# Side chains at the interface of a cingulin minibinder

The target was cingulin from *Limosilactobacillus equigenerosi*. Its binding site ran along helices and a connecting loop, where a long strip of nonpolar side chains lay among charged ones. The binder was a 64-residue miniprotein with three helices.

Target sequence: MDKSELQQVQAALASEKEAYQKENQRVKDVLEEMVSVRNQLHDDYEGILDNTLALLTDEEDAELRKLAIQKYEQADSELMEGYRSAFSKTMDEWEDFKVTSRRKQAKLEDQIMTLKRKEK

Starting binder sequence: MSKEDLRRFLRMLDSDPPFGSSPFKAWKPFLENVLRTIDLIEKAKKAKSKEELLRVLDELFGFP

All structures and binding effects described here came from computation, not experiment. Each variant made one replacement in the binder and was compared with the running best, initially the starting design.

## The binder's two ends

The Met1→Phe variant was predicted to bind about as well as the starting design. At the binder's N-terminus, phenylalanine lay against target Val37 and Gln40, just as methionine had. The ring apparently did the same nonpolar job, and Met1 stayed.

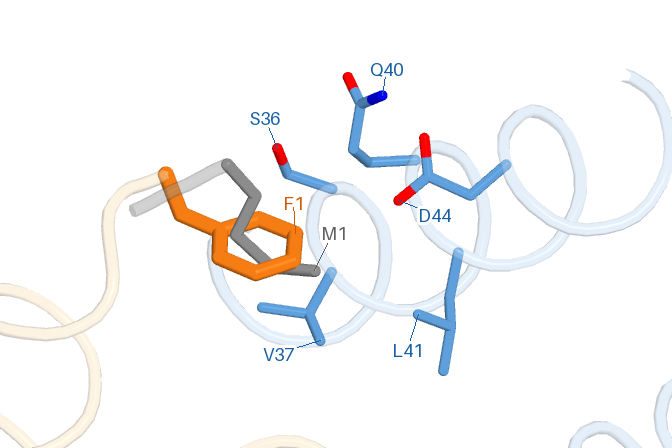
Met1→Phe with target Val37, Gln40 and Leu41, showing the old side chain in gray, the new in orange and target residues in blue. Dashes in these pictures mark polar contacts in a single prediction; the text follows the consensus of the predictions, so the two can differ.

Next came Phe61→Tyr, which enhanced predicted binding. In helix 3, phenylalanine had touched target Tyr45, Lys71 and Ala75. Tyrosine lost the Tyr45 contact, kept the others and gained a backbone hydrogen bond with Lys71. A more polar ring may suit this partly charged surface, though the hydroxyl's own role was unclear. Tyr61 was carried forward.

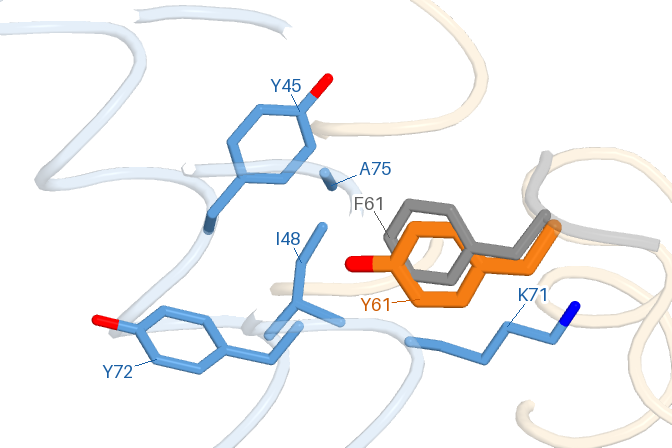
Phe61→Tyr with target Tyr45, Lys71 and Ala75.

## The target's loop and helical faces

Lys50→Val would probably compromise binding, according to the prediction. Early in helix 3, lysine had formed salt bridges with target Asp58 and Asp61. Valine touched target Leu55 and Leu56 but could not pair with the acids, and the binder shifted. Losing that charge pairing was the likely cost, and Lys50 stayed.

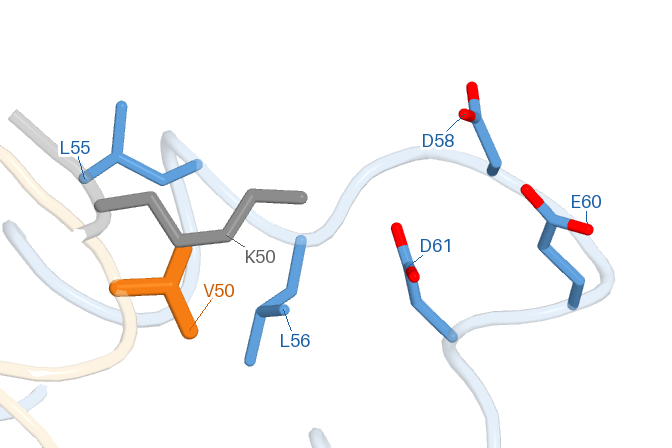
Lys50→Val with target Leu55, Leu56, Asp58 and Asp61.

With the binder carrying Ser21→Gly, affinity was expected to hold steady. This loop serine had no lasting contact with the target, and glycine only grazed target Glu93. Little seemed to depend on the side chain, and serine was retained.

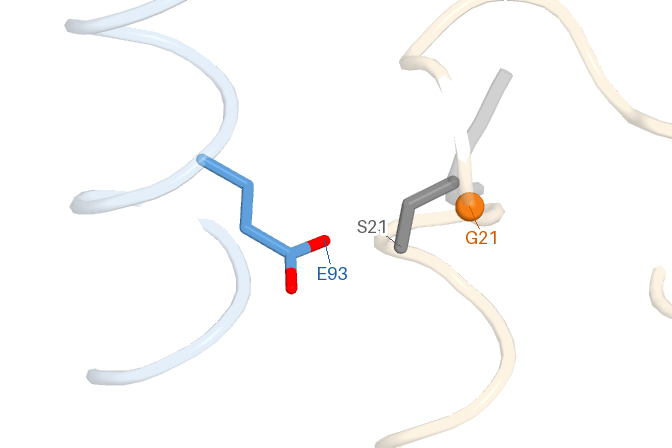
Ser21→Gly with target Glu93.

With Leu57→Gln, the binder's modelled grip was far worse. In helix 3, leucine had only brushed target Ile48 and Thr52. Glutamine hydrogen-bonded to Thr52, but binder Lys45 and Tyr61 lost their backbone hydrogen bonds to the target. The new bond probably could not repay the cost of moving an amide from water into nonpolar surroundings. Leu57 stayed.

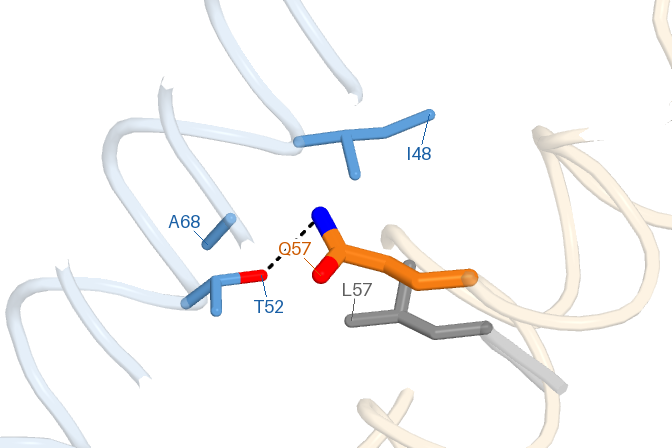
Leu57→Gln with target Ile48, Thr52 and Ala68.

The Glu42→Trp variant was set against the running best, and its predicted binding was better. In helix 2, glutamate had placed a negative charge near target Asp44. Tryptophan made no stable target contact, so the benefit plausibly came from removing repulsion.

Elsewhere, binder Met1 gained contact with target Leu41 and a backbone hydrogen bond with Asp44. Binder Asp16 gained a salt bridge to target Arg26, while binder Phe24 left that region. These rearrangements may also have contributed. Trp42 joined Tyr61 in the running best.

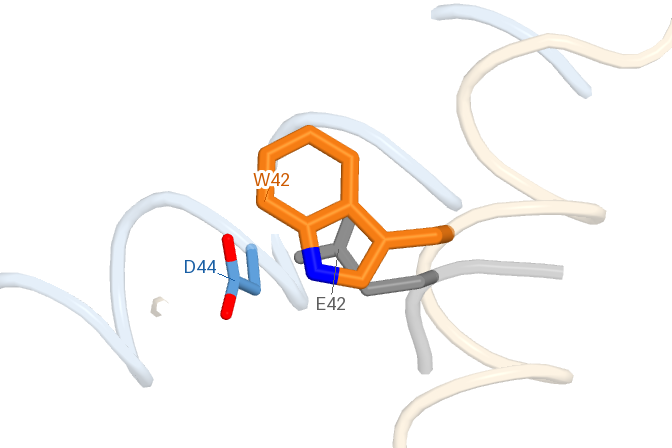
Glu42→Trp with target Asp44.

## Along the target's nonpolar strip

Phe9→Val diminished computed binding. From helix 1, phenylalanine had spanned target Glu33, Met34 and Val37. The smaller valine no longer reached Val37, the binder moved, and binder Asp16 and Pro18 lost hold of target Arg26. The ring probably helped seat this part of the binder, and it was kept.

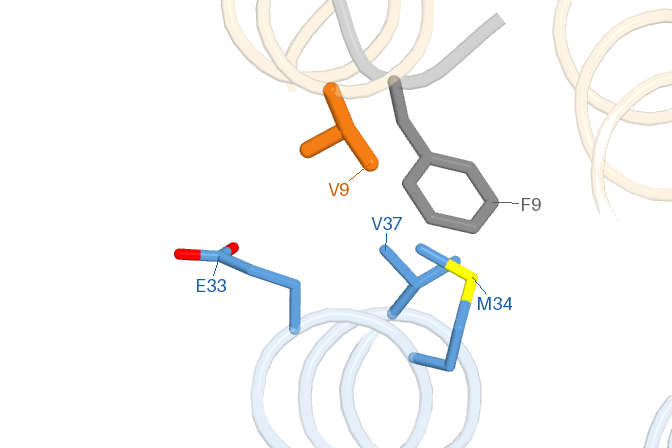
Phe9→Val with target Glu33, Met34 and Val37.

Leu57→Pro was predicted to compromise binding severely. Leucine's light contacts with target Ile48 and Thr52 disappeared, and the binder changed position. Proline lacks the backbone NH needed for helical hydrogen bonding, so it may have distorted helix 3. The variant was dropped.

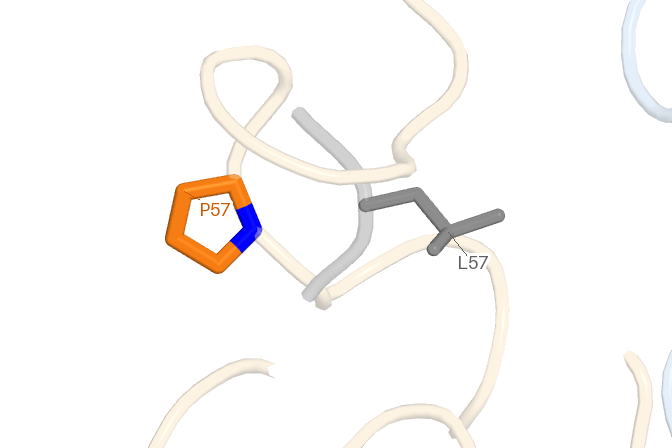
Leu57→Pro, with the old binder laid onto the new pose.

For the binder carrying Met1→Leu, affinity was expected to fall. Leucine preserved the packing against target Val37, Gln40 and Leu41 and the backbone hydrogen bond with Asp44, so local contacts did not explain the result. The binder did shift, separating its Asp16 and Pro18 from target Arg26. Met1 remained.

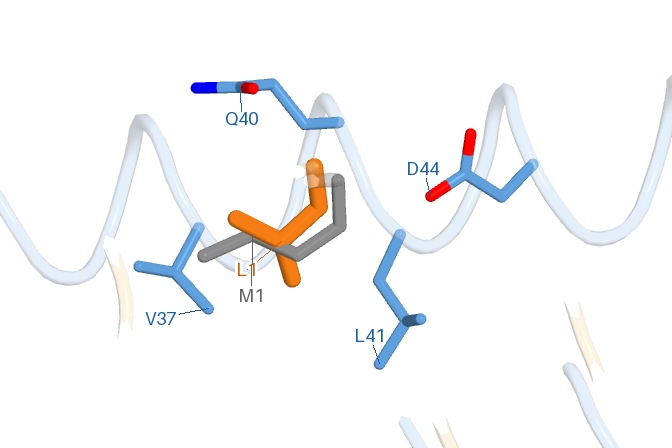
Met1→Leu with target Val37, Gln40, Leu41 and Asp44.

## Around target Arg26 and Ile48

With Asp16→Glu, the modelled grip was about the same. The longer loop residue kept the backbone hydrogen bond with target Arg26 but lost the salt bridge, suggesting that this charge pair contributed little by itself. Asp16 stayed.

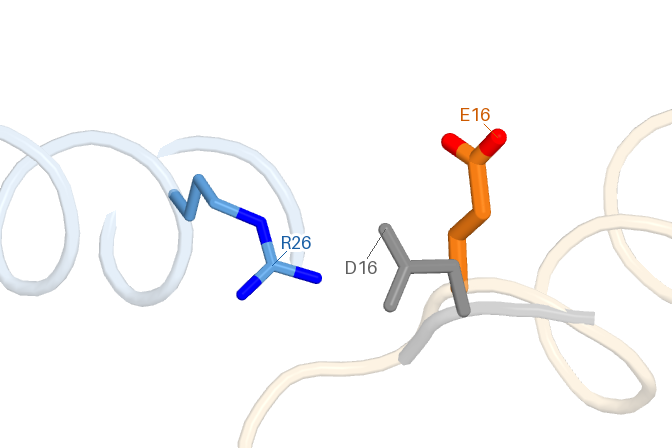
Asp16→Glu with target Arg26.

The Ala44→His variant was predicted to bind far worse than the running best. Late in helix 2, alanine had rested against target Ile48 and made a backbone hydrogen bond with target Asn51. Histidine touched both but lost that bond, and the binder shifted. There was probably too little room for a ring, and alanine was kept.

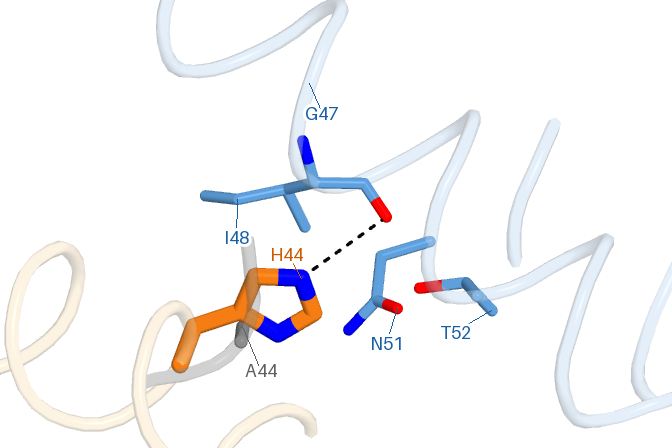
Ala44→His with target Gly47, Ile48, Asn51 and Thr52.

Leu57→Met left computed binding essentially unaffected. Methionine settled against target Ile48 and Ala68, making fuller contact than leucine had, while binder Ile41 lost its contact with Ile48. A flexible nonpolar chain seemed acceptable here but offered no advantage, so Leu57 stayed.

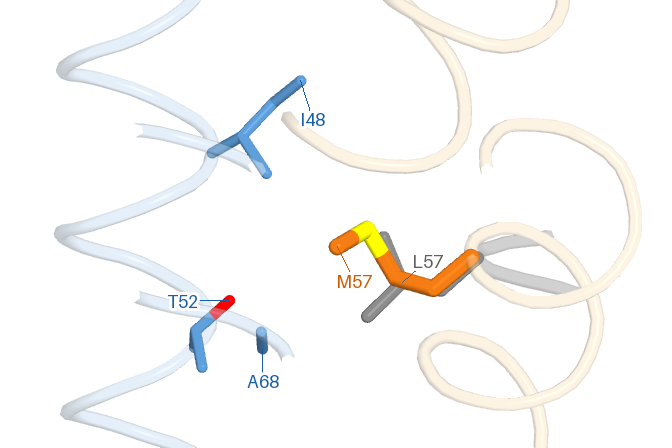
Leu57→Met with target Ile48, Thr52 and Ala68.

## The binder's long loop and outer helices

Phe19→Met would probably leave binding untouched, by the prediction. Methionine covered the same patch as the loop phenylalanine, comprising target Glu23, Val27, Glu93, Trp94 and Phe97, and added a backbone hydrogen bond with Glu23. Nonpolar bulk apparently sufficed without a ring. The running best was unchanged.

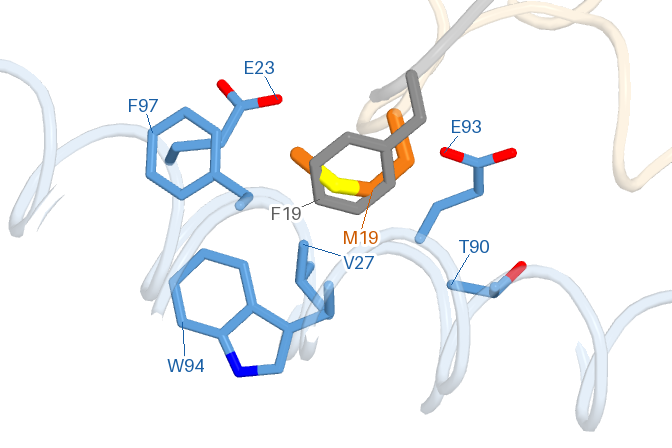
Phe19→Met with target Glu23, Val27, Trp94 and Phe97.

With Phe9→Ile in the binder, affinity was expected to drop. Isoleucine only skimmed target Glu33, Met34 and Val37, and the binder shifted, again parting its Asp16 and Pro18 from target Arg26. As with valine, a branched side chain seemed a poor substitute for the broad, flat ring. Phe9 remained.

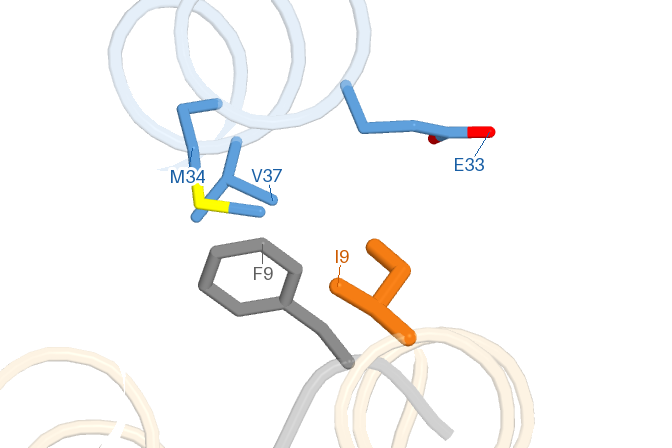
Phe9→Ile with target Glu33, Met34 and Val37.

With Leu57→Phe, the binder was predicted to grip about as well as before. The ring reached target Ile48 and Ala68, while binder Lys45 lost its packing against Ile48. Like methionine, it suggested that nonpolar character mattered more here than exact shape. The replacement was not adopted.

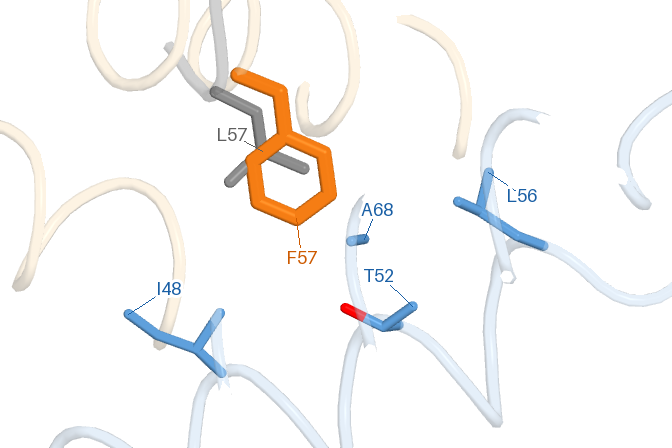
Leu57→Phe with target Ile48, Thr52, Leu56 and Ala68.

## Around target Val37 and Leu55

The Met1→Ser variant fell below the running best in predicted binding. Serine merely brushed target Gln40, giving up the packing against target Val37 and Leu41 and the backbone hydrogen bond with Asp44. It was probably too short and polar to cover this patch, and methionine stayed.

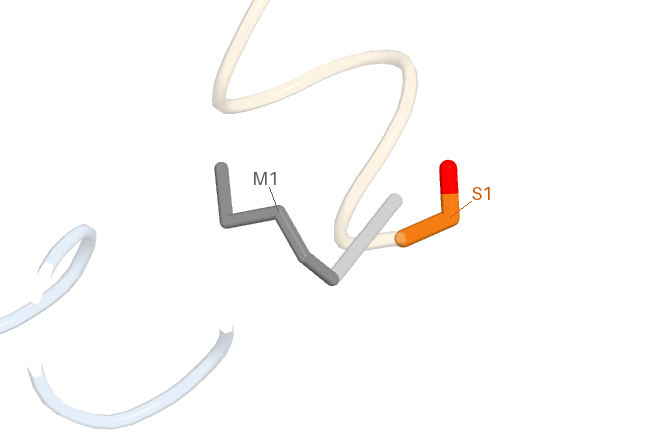
Met1→Ser, with the old binder laid onto the new pose.

Lys48→Glu had no clear effect on computed binding. In the loop between helices 2 and 3, either residue made only glancing contact with target Leu55. Unlike binder Lys50, this lysine had no salt bridge to the target, which may explain why charge reversal was tolerated. Lys48 was retained.

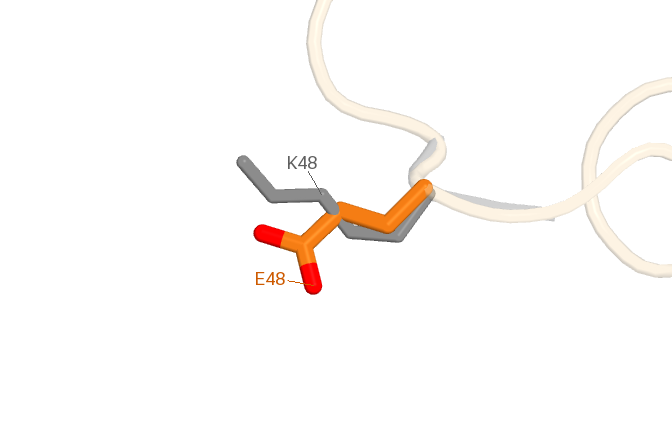
Lys48→Glu in close-up.

Phe9→Tyr was predicted to impair binding. Tyrosine hydrogen-bonded to target Glu33 and still touched Val37, but lost contact with target Met34. Satisfying the hydroxyl may have drawn the ring away from its nonpolar seat. Phenylalanine stayed.

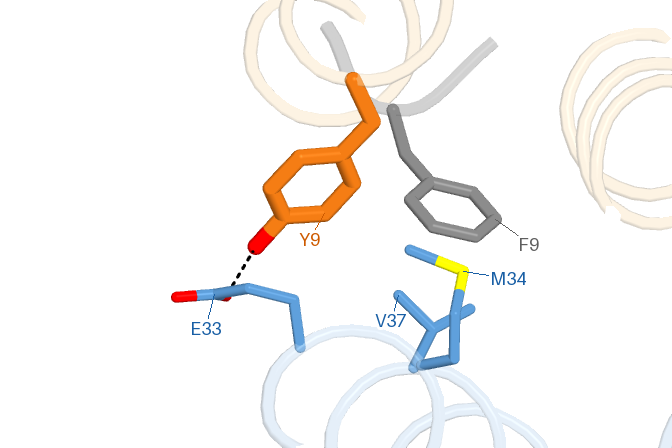
Phe9→Tyr with target Glu33, Met34 and Val37.

For the binder carrying Leu31→Tyr, affinity was expected to fall. In helix 2, leucine had lightly touched target Val37 and Leu41. Tyrosine pressed more fully against Val37, but binder Asp16 and Pro18 lost their contacts with target Arg26. The added bulk may have disturbed the fit farther along the interface, and the variant was dropped.

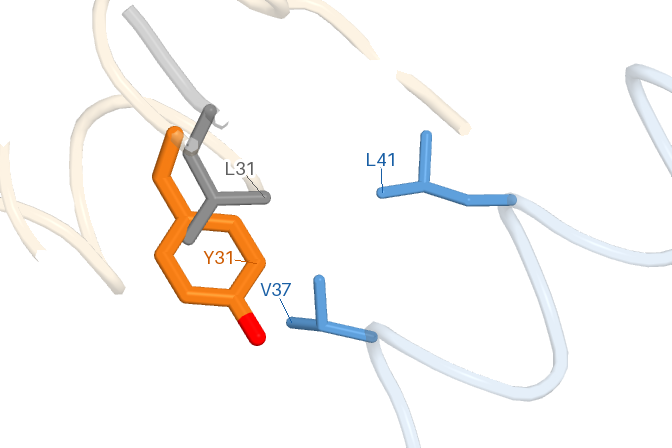
Leu31→Tyr with target Val37 and Leu41.

## The whole interface

The overall best design carried Glu42→Trp + Phe61→Tyr. It was predicted to bind far better than the starting design, and its interface was modelled with confidence.

Final binder sequence: MSKEDLRRFLRMLDSDPPFGSSPFKAWKPFLENVLRTIDLIWKAKKAKSKEELLRVLDELYGFP

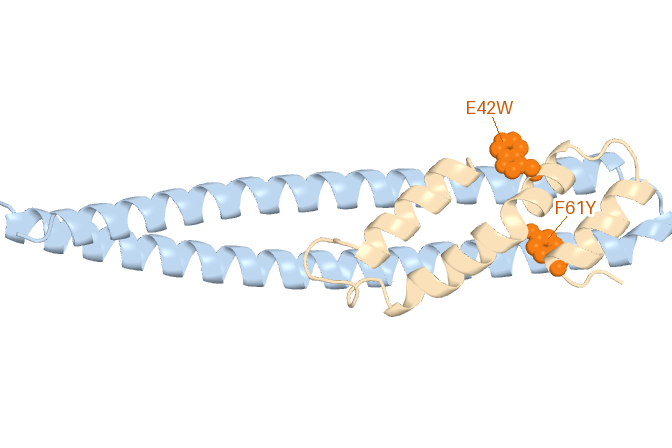
The final complex, with the target pale blue, the binder pale orange and binder Trp42 and Tyr61 as orange spheres.

The predictions favored broad nonpolar coverage of the target's helices. On the binder, that meant phenylalanine at position 9, methionine at 1 (phenylalanine matched it in the starting design), phenylalanine or methionine at 19, and a helix-compatible nonpolar residue at 57. Binder Trp27, Phe30 and Phe63 also packed extensively, although they were never replaced.

Around that core, the predictions favored binder Lys50 facing the target's acidic residues, a small Ala44 against target Ile48, tyrosine at binder position 61, and an uncharged residue at binder position 42, where only tryptophan was tested. They disfavored negative charge beside target Asp44, bulky rings at binder positions 31 and 44, glutamine or proline at 57, leucine or serine at 1, and a smaller or hydroxyl-bearing side chain at 9.